# A minibinder for a chalcone isomerase domain protein

How does a small helical protein grip a surface that is partly charged and partly oily? The target, a chalcone isomerase domain-containing protein from Alteromonas sp. KUL49, presents a helix rich in acidic and basic side chains beside a strand and loop rich in aromatic ones. Covering the nonpolar surface is favourable, but burying a charge without a partner is costly.

Target sequence: MVLSVFGASINAQQNLPTRITMYVPEAALVGEEMFRYLFWKVYQAQLYAPNGEYSSEQPYALRLTYQRSLDGEKIAERSADEIAQQGGVTDSQLDGWLQQMIAIFPDVKKGDVILGVATEDKYTVFYLNEEEIGRVEDTEFTERFFGIWLDPRTSAPDFRRALLKLPG

Starting binder, 72 residues: DELKRYIRRIIEIMERMDENGPKSVDEEARELSRSFLREFRGPFYLLFDLYANMSPEEREQLKAVLREMLRQ

Here is the predicted structure of the unmutated complex.
């Protein structure tokens, strides 16, 4: 049913959590994709931006719905490794960001939702299941952290293309 | 080839995780992940952390897939 496909897109906008709509004006889904290793799902990622059109200059939100358990400290460590791979960051910046992420990131289990918001001021706010769990008020962190998924240098370029709805 | 060398190393680390627990290989797993990111642009991030949280049956399935990749 064609209406079911369009209804899903409209329904996603209508069902958006307040945590997305309070930061992202006219928030709508840009794209979504399941992050997986072969058959093993890790998380569903959904990117939200104004009018469904991503720009690094505007606020946006990345919503990760975990499909399996992962340790928060390990998520923080791997996030720091992915940021370092982008290049152009000092060891001091990376260590400071790692410690902040370790302090913020919880252990997750299947069904847990981590929401990362890039605010208009280009700070990062994190939520676990609608509860704010921390902030990093550092504009370069916001660029580099979301760059894990959205930067052309990502370790997962096909995943990036799906999330951004890019051709290819 | 280089990818196969990484896959062999990944399997070796996974087998040691099975025997001695994930903490026994934490630094080695992290260093391999960093080296892999430098060498390849693949979705390798979190693989060992995922593996540590898998059931024994899922672990054997993942290793079997990786071993098949070595044969190609």
């Amino acid at each position: 049913m064609v209406l079911s496909v369009f209804g899903a897109s409209i329904n996603a906008q209508q069902n958006l959590p307040t945590r997305i709509t309070m930061y992202v004006p006219e928030a709508a889904l840009v794209g979504e994709e399941m992050f997986r290793y072969l058959f093993w799902k890790v998380y569903q990622a959904q990117l939200y931006a104004p009018n469904g059109e991503y720009s690094s200059e505007q606020p946006y939100a990345l919503r990760l719905t975990y499909q399996r358990s992962l340790d928060g400290e390990k998520i923080a460590e791997r996030s720091a490794d992915e940021i370092a791979q982008q290049g152009g960051v000092t060891d001091s910046q990376l260590d400071g960001w790692l410690q902040q992420m370790i302090a913020i990131f919880p252990d997750v289990k299947k069904g847990d939702v981590i929401l990362g918001v890039a605010t208009e001021d280009k700070y990062t706010v994190f939520y676990l299941n609608e509860e704010e769990i921390g902030r990093v008020e550092d504009t370069e962190f916001t660029e580099r952290f979301f760059g894990i998924w959205l930067d052309p240098r990502t370790s997962a370029p096909d995943f990036r293309r799906a999330l951004l709805k890019l051709p290819g | 080839d280089e990818l196969k060398r990484y896959i062999r190393r990944i399997i070796e680390i996974m087998e040691r995780m099975d025997e001695n627990g994930p903490k026994s290989v934490d630094e080695e797993a992290r260093e391999l992940s960093r080296s892999f990111l430098r060498e390849f642009r693949g979705p390798f991030y979190l693989l060992f952390d995922l593996y540590a949280n898998m059931s024994p049956e899922e672990r054997e399935q993942l290793k079997a897939v990786l071993r098949e990749m070595l044969r190609q």

All structures and binding changes here are computed, not measured. Replacements are always in the binder, and each design is compared with the parent sequence, the best one up to that point.

## Helices 3 and 4

Q: What is the verdict on Leu46→Ala + Glu58→Arg?

A: Very unfavourable, with much weaker predicted binding and no reliable pose. Leu46 rests against the target's Arg78, and Glu58 forms a salt bridge with its Arg68. Lost packing or repulsion between arginines could be responsible.

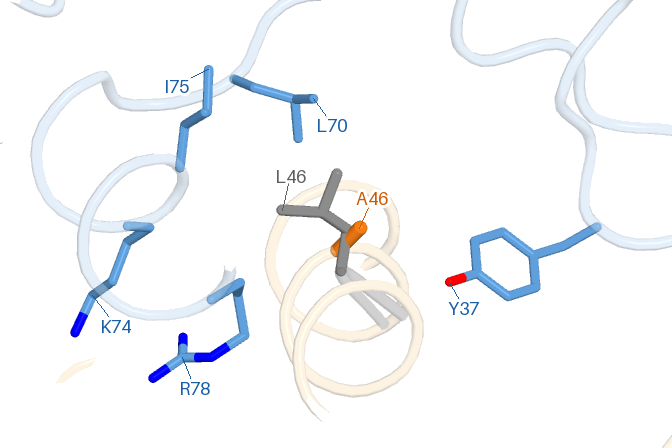
Leu46→Ala overlaid on the parent pose near target Tyr37, Lys74 and Arg78, with the old side chain gray, the new orange and the target blue. Here and below, any dashes link polar atoms that lie close in one sampled model; the discussion ignores those that don't recur across predictions.

Q: Does Ile10→Met + Ser24→Ala + Asn53→His + Leu62→His weaken or strengthen binding?

A: It strengthens predicted binding, and this becomes the parent sequence. Asn53 touches the target's Ser69; histidine also reaches Leu70 and hydrogen-bonds to Asp71. His62 keeps leucine's contact with the target's Trp40 and adds packing and a hydrogen bond with Tyr37. Positions 10 and 24 make no steady contact. Rings that both pack and hydrogen-bond plausibly suit these spots, though no replacement is tested alone.

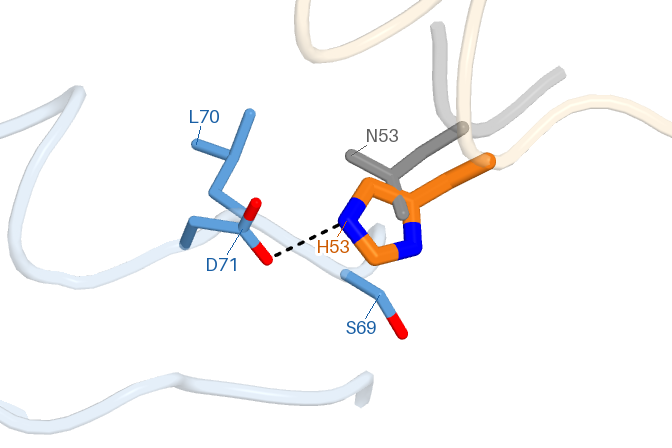
Asn53→His with target Ser69, Leu70 and Asp71.

## Helix 2 and the aromatic patch

Q: Can Leu37→Val out-bind the parent sequence?

A: No, the prediction is a tie, so leucine stays. It lies against the target's Asp81, Glu82 and Gln85, while the shorter valine only grazes Gln85 and Ser155. That packing appears to contribute little.

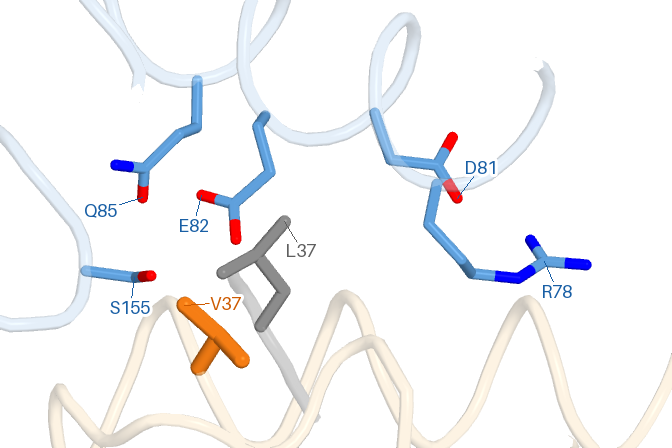
Leu37→Val with target Asp81, Glu82, Gln85 and Ser155.

Q: Does Arg30→Tyr + Arg34→Leu + Leu46→Ile + Glu58→Gln reduce affinity?

A: Yes, predicted affinity falls sharply, and no dependable pose emerges. Both arginines pair with the target's Asp81, and Glu58 with its Arg68; neutral side chains cannot keep those salt bridges. Leu46, only lightly engaged in this parent, also changes shape, so the cause is not isolated.

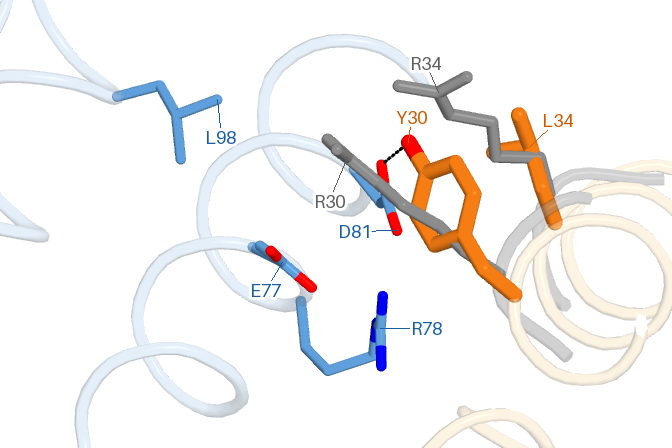
Arg30→Tyr + Arg34→Leu with target Glu77, Arg78 and Asp81.

Q: What is the verdict on Leu50→Glu + His62→Arg?

A: Strongly unfavourable in the model, which cannot place the binder with confidence. Leu50 nestles among the target's Tyr37, Val42, Arg68 and Leu70, and His62 meets its Tyr37 and Trp40. Charges are probably hard to accommodate on this largely nonpolar patch.

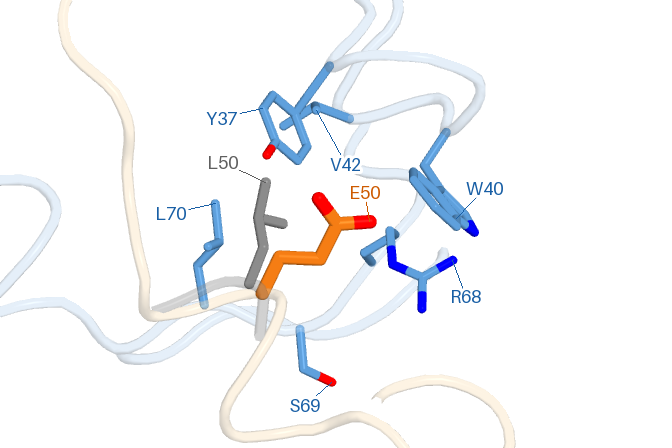
Leu50→Glu overlaid on the parent pose near target Tyr37, Val42, Arg68 and Leu70.

Q: Does Leu37→Phe weaken or strengthen binding?

A: Neither; predicted binding is steady and the parent stands. The ring keeps contact with the target's Glu82 and Gln85 but trades Asp81 for Ser155, while binder Arg30 loses its salt bridge to Asp81. Position 37 seems to accept both smaller and larger hydrophobic side chains.

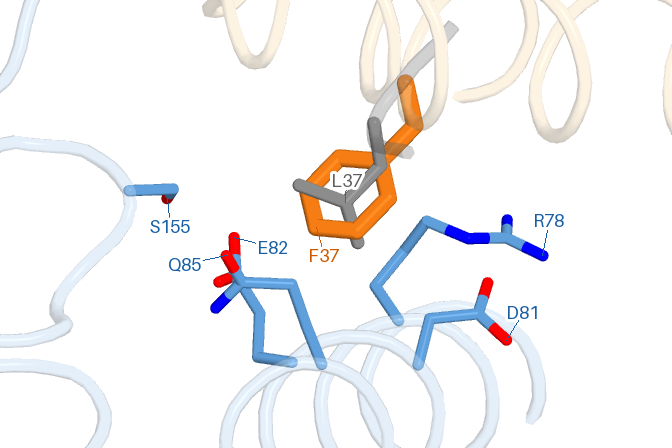
Leu37→Phe with target Asp81, Glu82, Gln85 and Ser155.

Q: Can Ser35→Glu out-bind the parent sequence?

A: Yes, it is predicted to, and it is carried forward. Neither side chain on helix 2 touches the target steadily. Elsewhere, binder Gly42 gains a backbone hydrogen bond with target Ser155, while Arg34 and Leu50 lose some packing. The contacts do not clearly explain the gain.

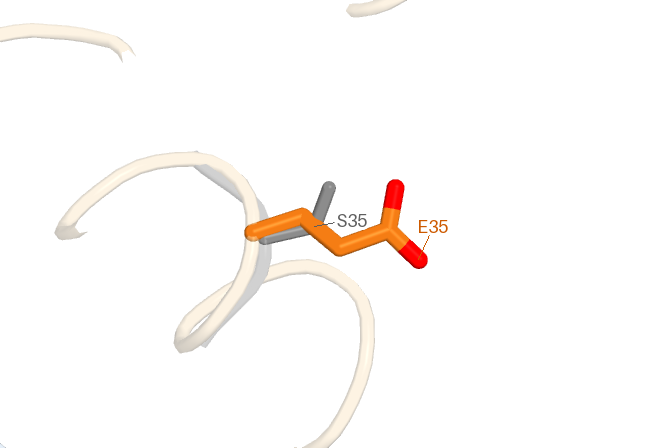
Ser35→Glu, with no target residue near enough to draw.

## The loop into helix 3 and its neighbours

Q: Does Pro43→Gly reduce affinity?

A: No, predicted affinity rises, and glycine joins the parent sequence. Proline presses on the target's Phe35 and Tyr37, which glycine merely brushes. Binder Leu50 regains contact with target Arg68, although the loop loses hydrogen bonds to the target's Thr154 and Ser155. A more flexible loop may let helix 3 settle better.

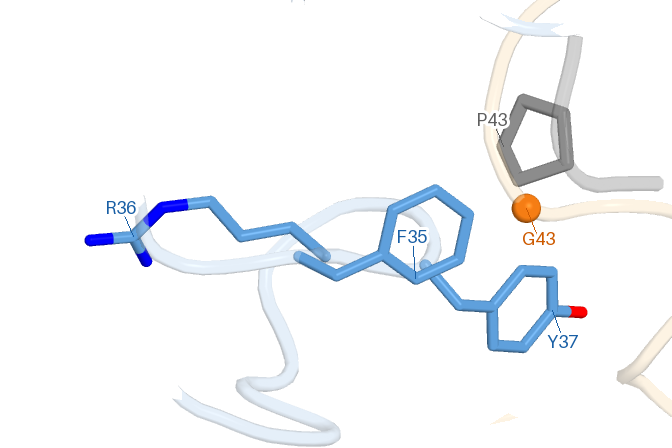
Pro43→Gly with target Phe35, Arg36 and Tyr37.

Q: What is the verdict on Tyr45→His + Leu47→Ala?

A: Favourable: modelled binding improves, and both are kept. His45 preserves tyrosine's hydrogen bond to the target's Glu82 but gives up packing on Phe35 and Arg78. Ala47 still touches the target's Tyr37, as leucine does. Less bulk may ease the fit, though the credit cannot be divided.

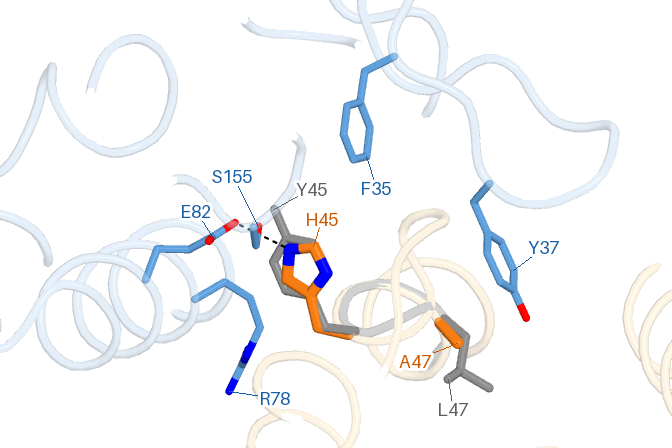
Tyr45→His + Leu47→Ala with target Phe35, Tyr37, Arg78 and Glu82.

Q: Does Ser33→Pro + Phe44→Met + Glu58→Arg + Met69→Arg weaken or strengthen binding?

A: It greatly weakens predicted binding and leaves the pose uncertain. Ser33 just skims the target's Arg78, but proline could disrupt helix 2. Phe44 and Met69 cover the target's Leu38, an unpromising neighbour for arginine, and the charge facing its Arg68 is reversed again. Any of these could contribute.

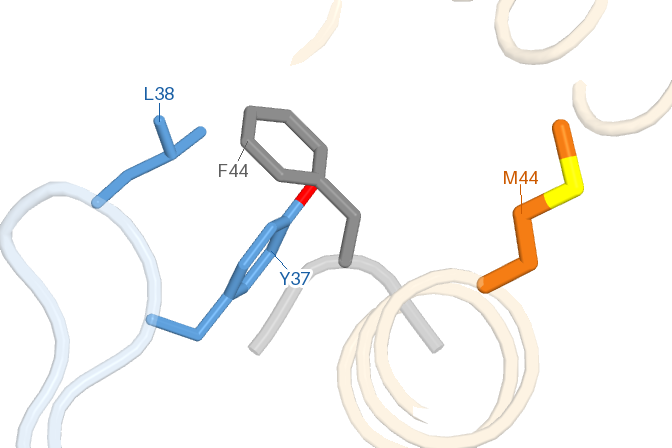
Phe44→Met overlaid on the parent pose near target Tyr37 and Leu38.

Q: Can Gly42→Met + Gly43→Pro + His45→Ile + His62→Leu out-bind the parent sequence?

A: No, it is predicted to fall far short. Ile45 and Leu62 lose the histidines' hydrogen bonds to the target's Glu82 and Tyr37. Where the glycines make only glancing contact, Met42 adds a backbone hydrogen bond to target Ser155 and Pro43 packs on target Phe35. Those gains apparently cannot offset the lost polar contacts or a stiffer loop.

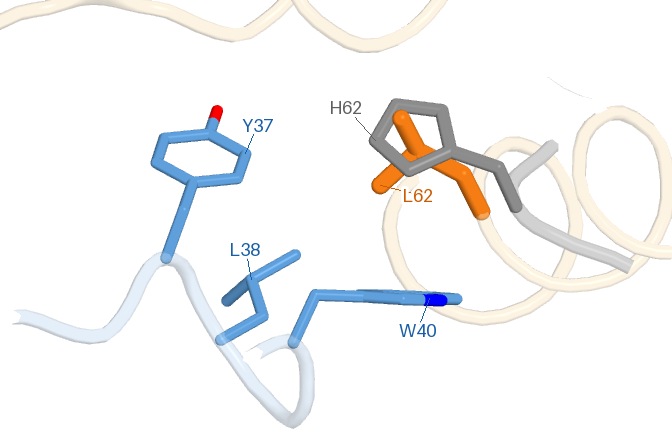
His62→Leu with target Tyr37, Leu38 and Trp40.

## Around the target's Leu38 and Ser155

Q: Does Met14→Leu + Phe44→Gln reduce affinity?

A: No, predicted affinity holds steady, and the parent is retained. Position 14 has no lasting target contact. Gln44 keeps phenylalanine's contact with the target's Tyr37, but both it and binder Met69 lose Leu38. An aromatic ring seems optional here.

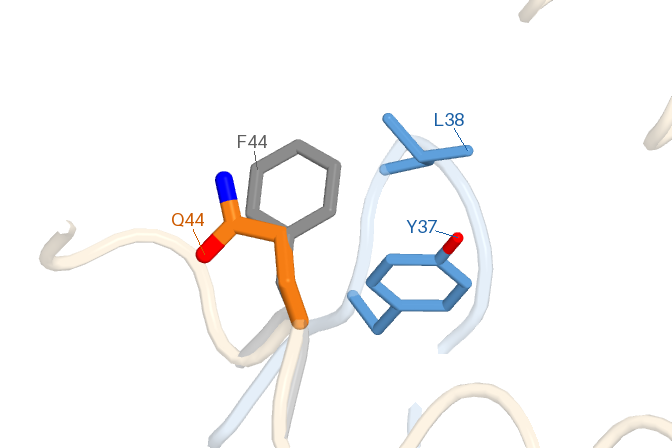
Phe44→Gln with target Tyr37 and Leu38.

Q: What is the verdict on Val65→Ala?

A: Neutral: computed binding is about the same, so valine stays. Both side chains reach the target's Phe39, suggesting a methyl group suffices. Binder Met69 again leaves target Leu38 without evident cost.

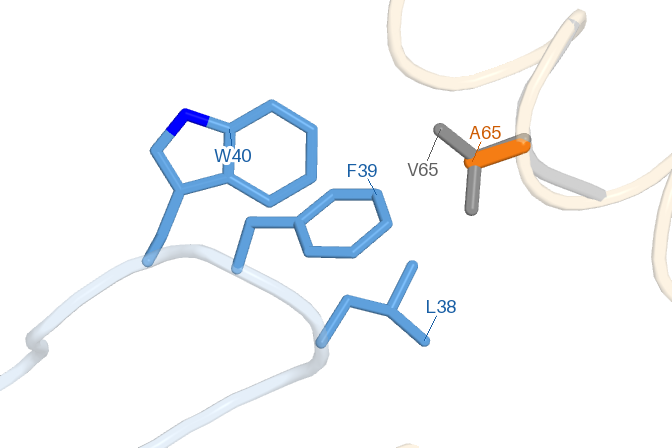
Val65→Ala with target Leu38, Phe39 and Trp40.

Q: Does Arg41→Pro weaken or strengthen binding?

A: Neither, by prediction, and arginine remains. It hydrogen-bonds to the backbone of the target's Ser155 and lies against Pro157, whereas proline scarcely reaches Ser155. These contacts seem dispensable, perhaps because water competes well for them.

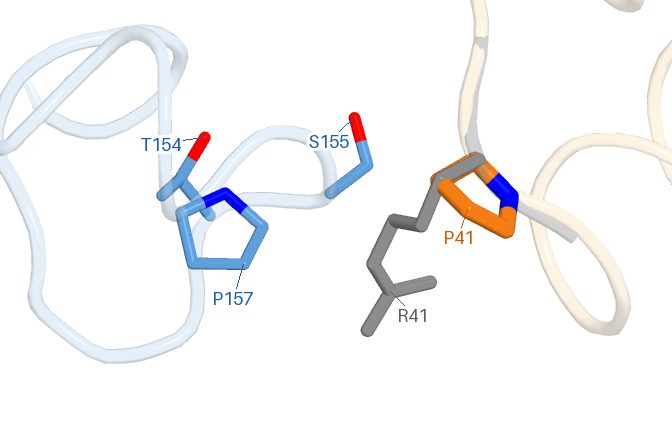
Arg41→Pro with target Thr154, Ser155 and Pro157.

## Across helices 2 and 3

Q: Can Leu37→Pro + Ala47→Gly out-bind the parent sequence?

A: No, its predicted binding is weaker. Pro37 loses leucine's contacts with the target's Asp81 and Glu82, and Gly47 retains only a faint touch on its Tyr37. Binder Arg30 switches its salt bridge from Asp81 to Glu77. Since valine and phenylalanine are tolerated at 37, helix destabilisation by proline or glycine is a plausible cause.

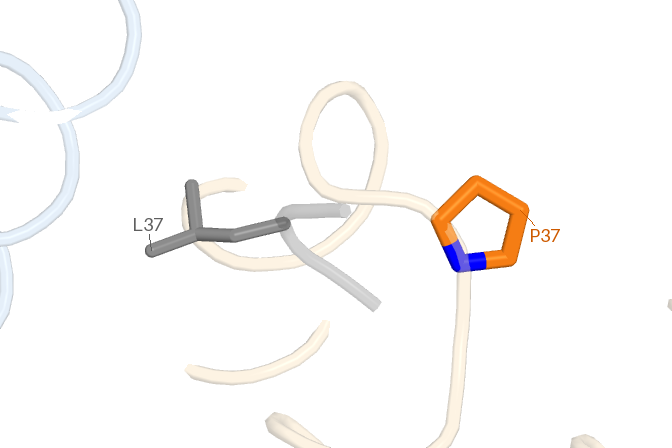
Leu37→Pro, with the parent overlaid on the new pose and no target residue near enough to draw.

Q: Does Leu37→Val + Arg38→Glu + Gly43→Lys + Leu46→Ala reduce affinity?

A: Yes, the modelled drop is large. Val37 still meets the target's Asp81 and was neutral alone in an earlier parent. Glu38 and Lys43 lose their predecessors' light contacts, with the target's Gln85 and its Phe35–Tyr37 stretch respectively. Ala46 loses leucine's packing on target Phe35 and barely reaches Arg78. Both designs with Ala46 fare badly, but neither isolates it.

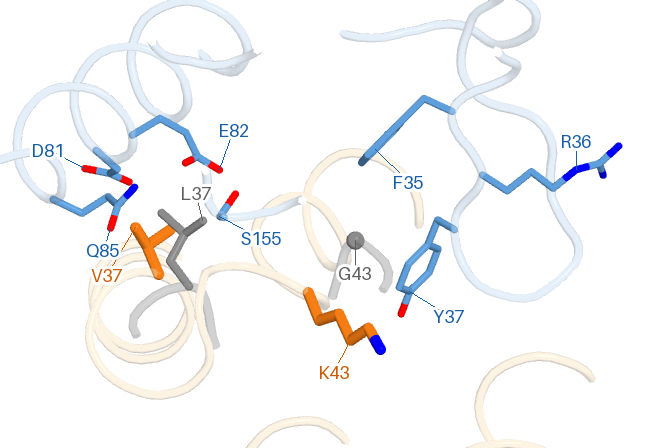
Leu37→Val + Gly43→Lys with target Phe35, Tyr37, Asp81 and Gln85.

Q: What is the verdict on Arg30→Glu + Leu50→Gln?

A: Very unfavourable: predicted binding is much weaker, and the binder adopts a different pose in which neither new residue holds a contact. Glutamate would put a negative charge by the target's Glu77 and Asp81, and glutamine a polar group by its Val42 and Leu70. Either mismatch might dislodge the binder.

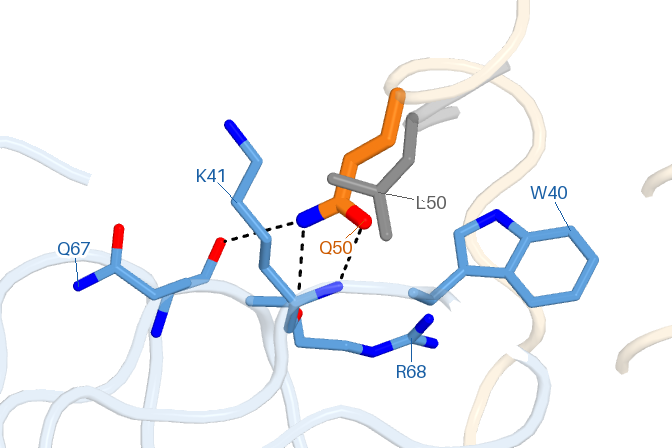
Leu50→Gln, with the parent overlaid on the new pose, near target Trp40, Gln67 and Arg68.

## What the target asks of a binder

The best design carries Ile10→Met + Ser24→Ala + Ser35→Glu + Pro43→Gly + Tyr45→His + Leu47→Ala + Asn53→His + Leu62→His. It is predicted to bind far better than the start, with a confidently modelled interface.

Final binder: DELKRYIRRMIEIMERMDENGPKAVDEEARELSREFLREFRGGFHLAFDLYAHMSPEEREQHKAVLREMLRQ

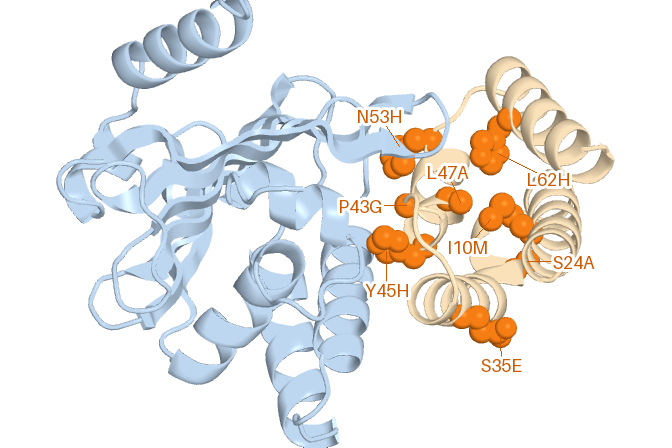
The final complex, with the target pale blue, the binder pale orange and side chains that differ from the start as orange spheres.

The predictions favour a hydrophobic centre bordered by matched charges. Binder Leu46 covers the target's Phe35 and Arg78, and Leu50 its Tyr37, Val42 and Leu70. Arginines at 30 and 34 pair with target Asp81, while acids at 26, 49 and 58 meet its Lys74, Arg78 and Arg68; those at 26 and 49 are never varied. Histidines at 45, 53 and 62 hydrogen-bond to the target's Glu82, Asp71 and Tyr37.

The predictions also favour glycine at 43, alanine alongside His45 at 47, and, for unclear reasons, glutamate at 35. Positions 37, 41, 44 and 65 allow some variation. They argue against removing or reversing the paired charges, shrinking Leu46, making position 50 polar, or putting proline inside helix 2, though these cautions all rest on combined replacements.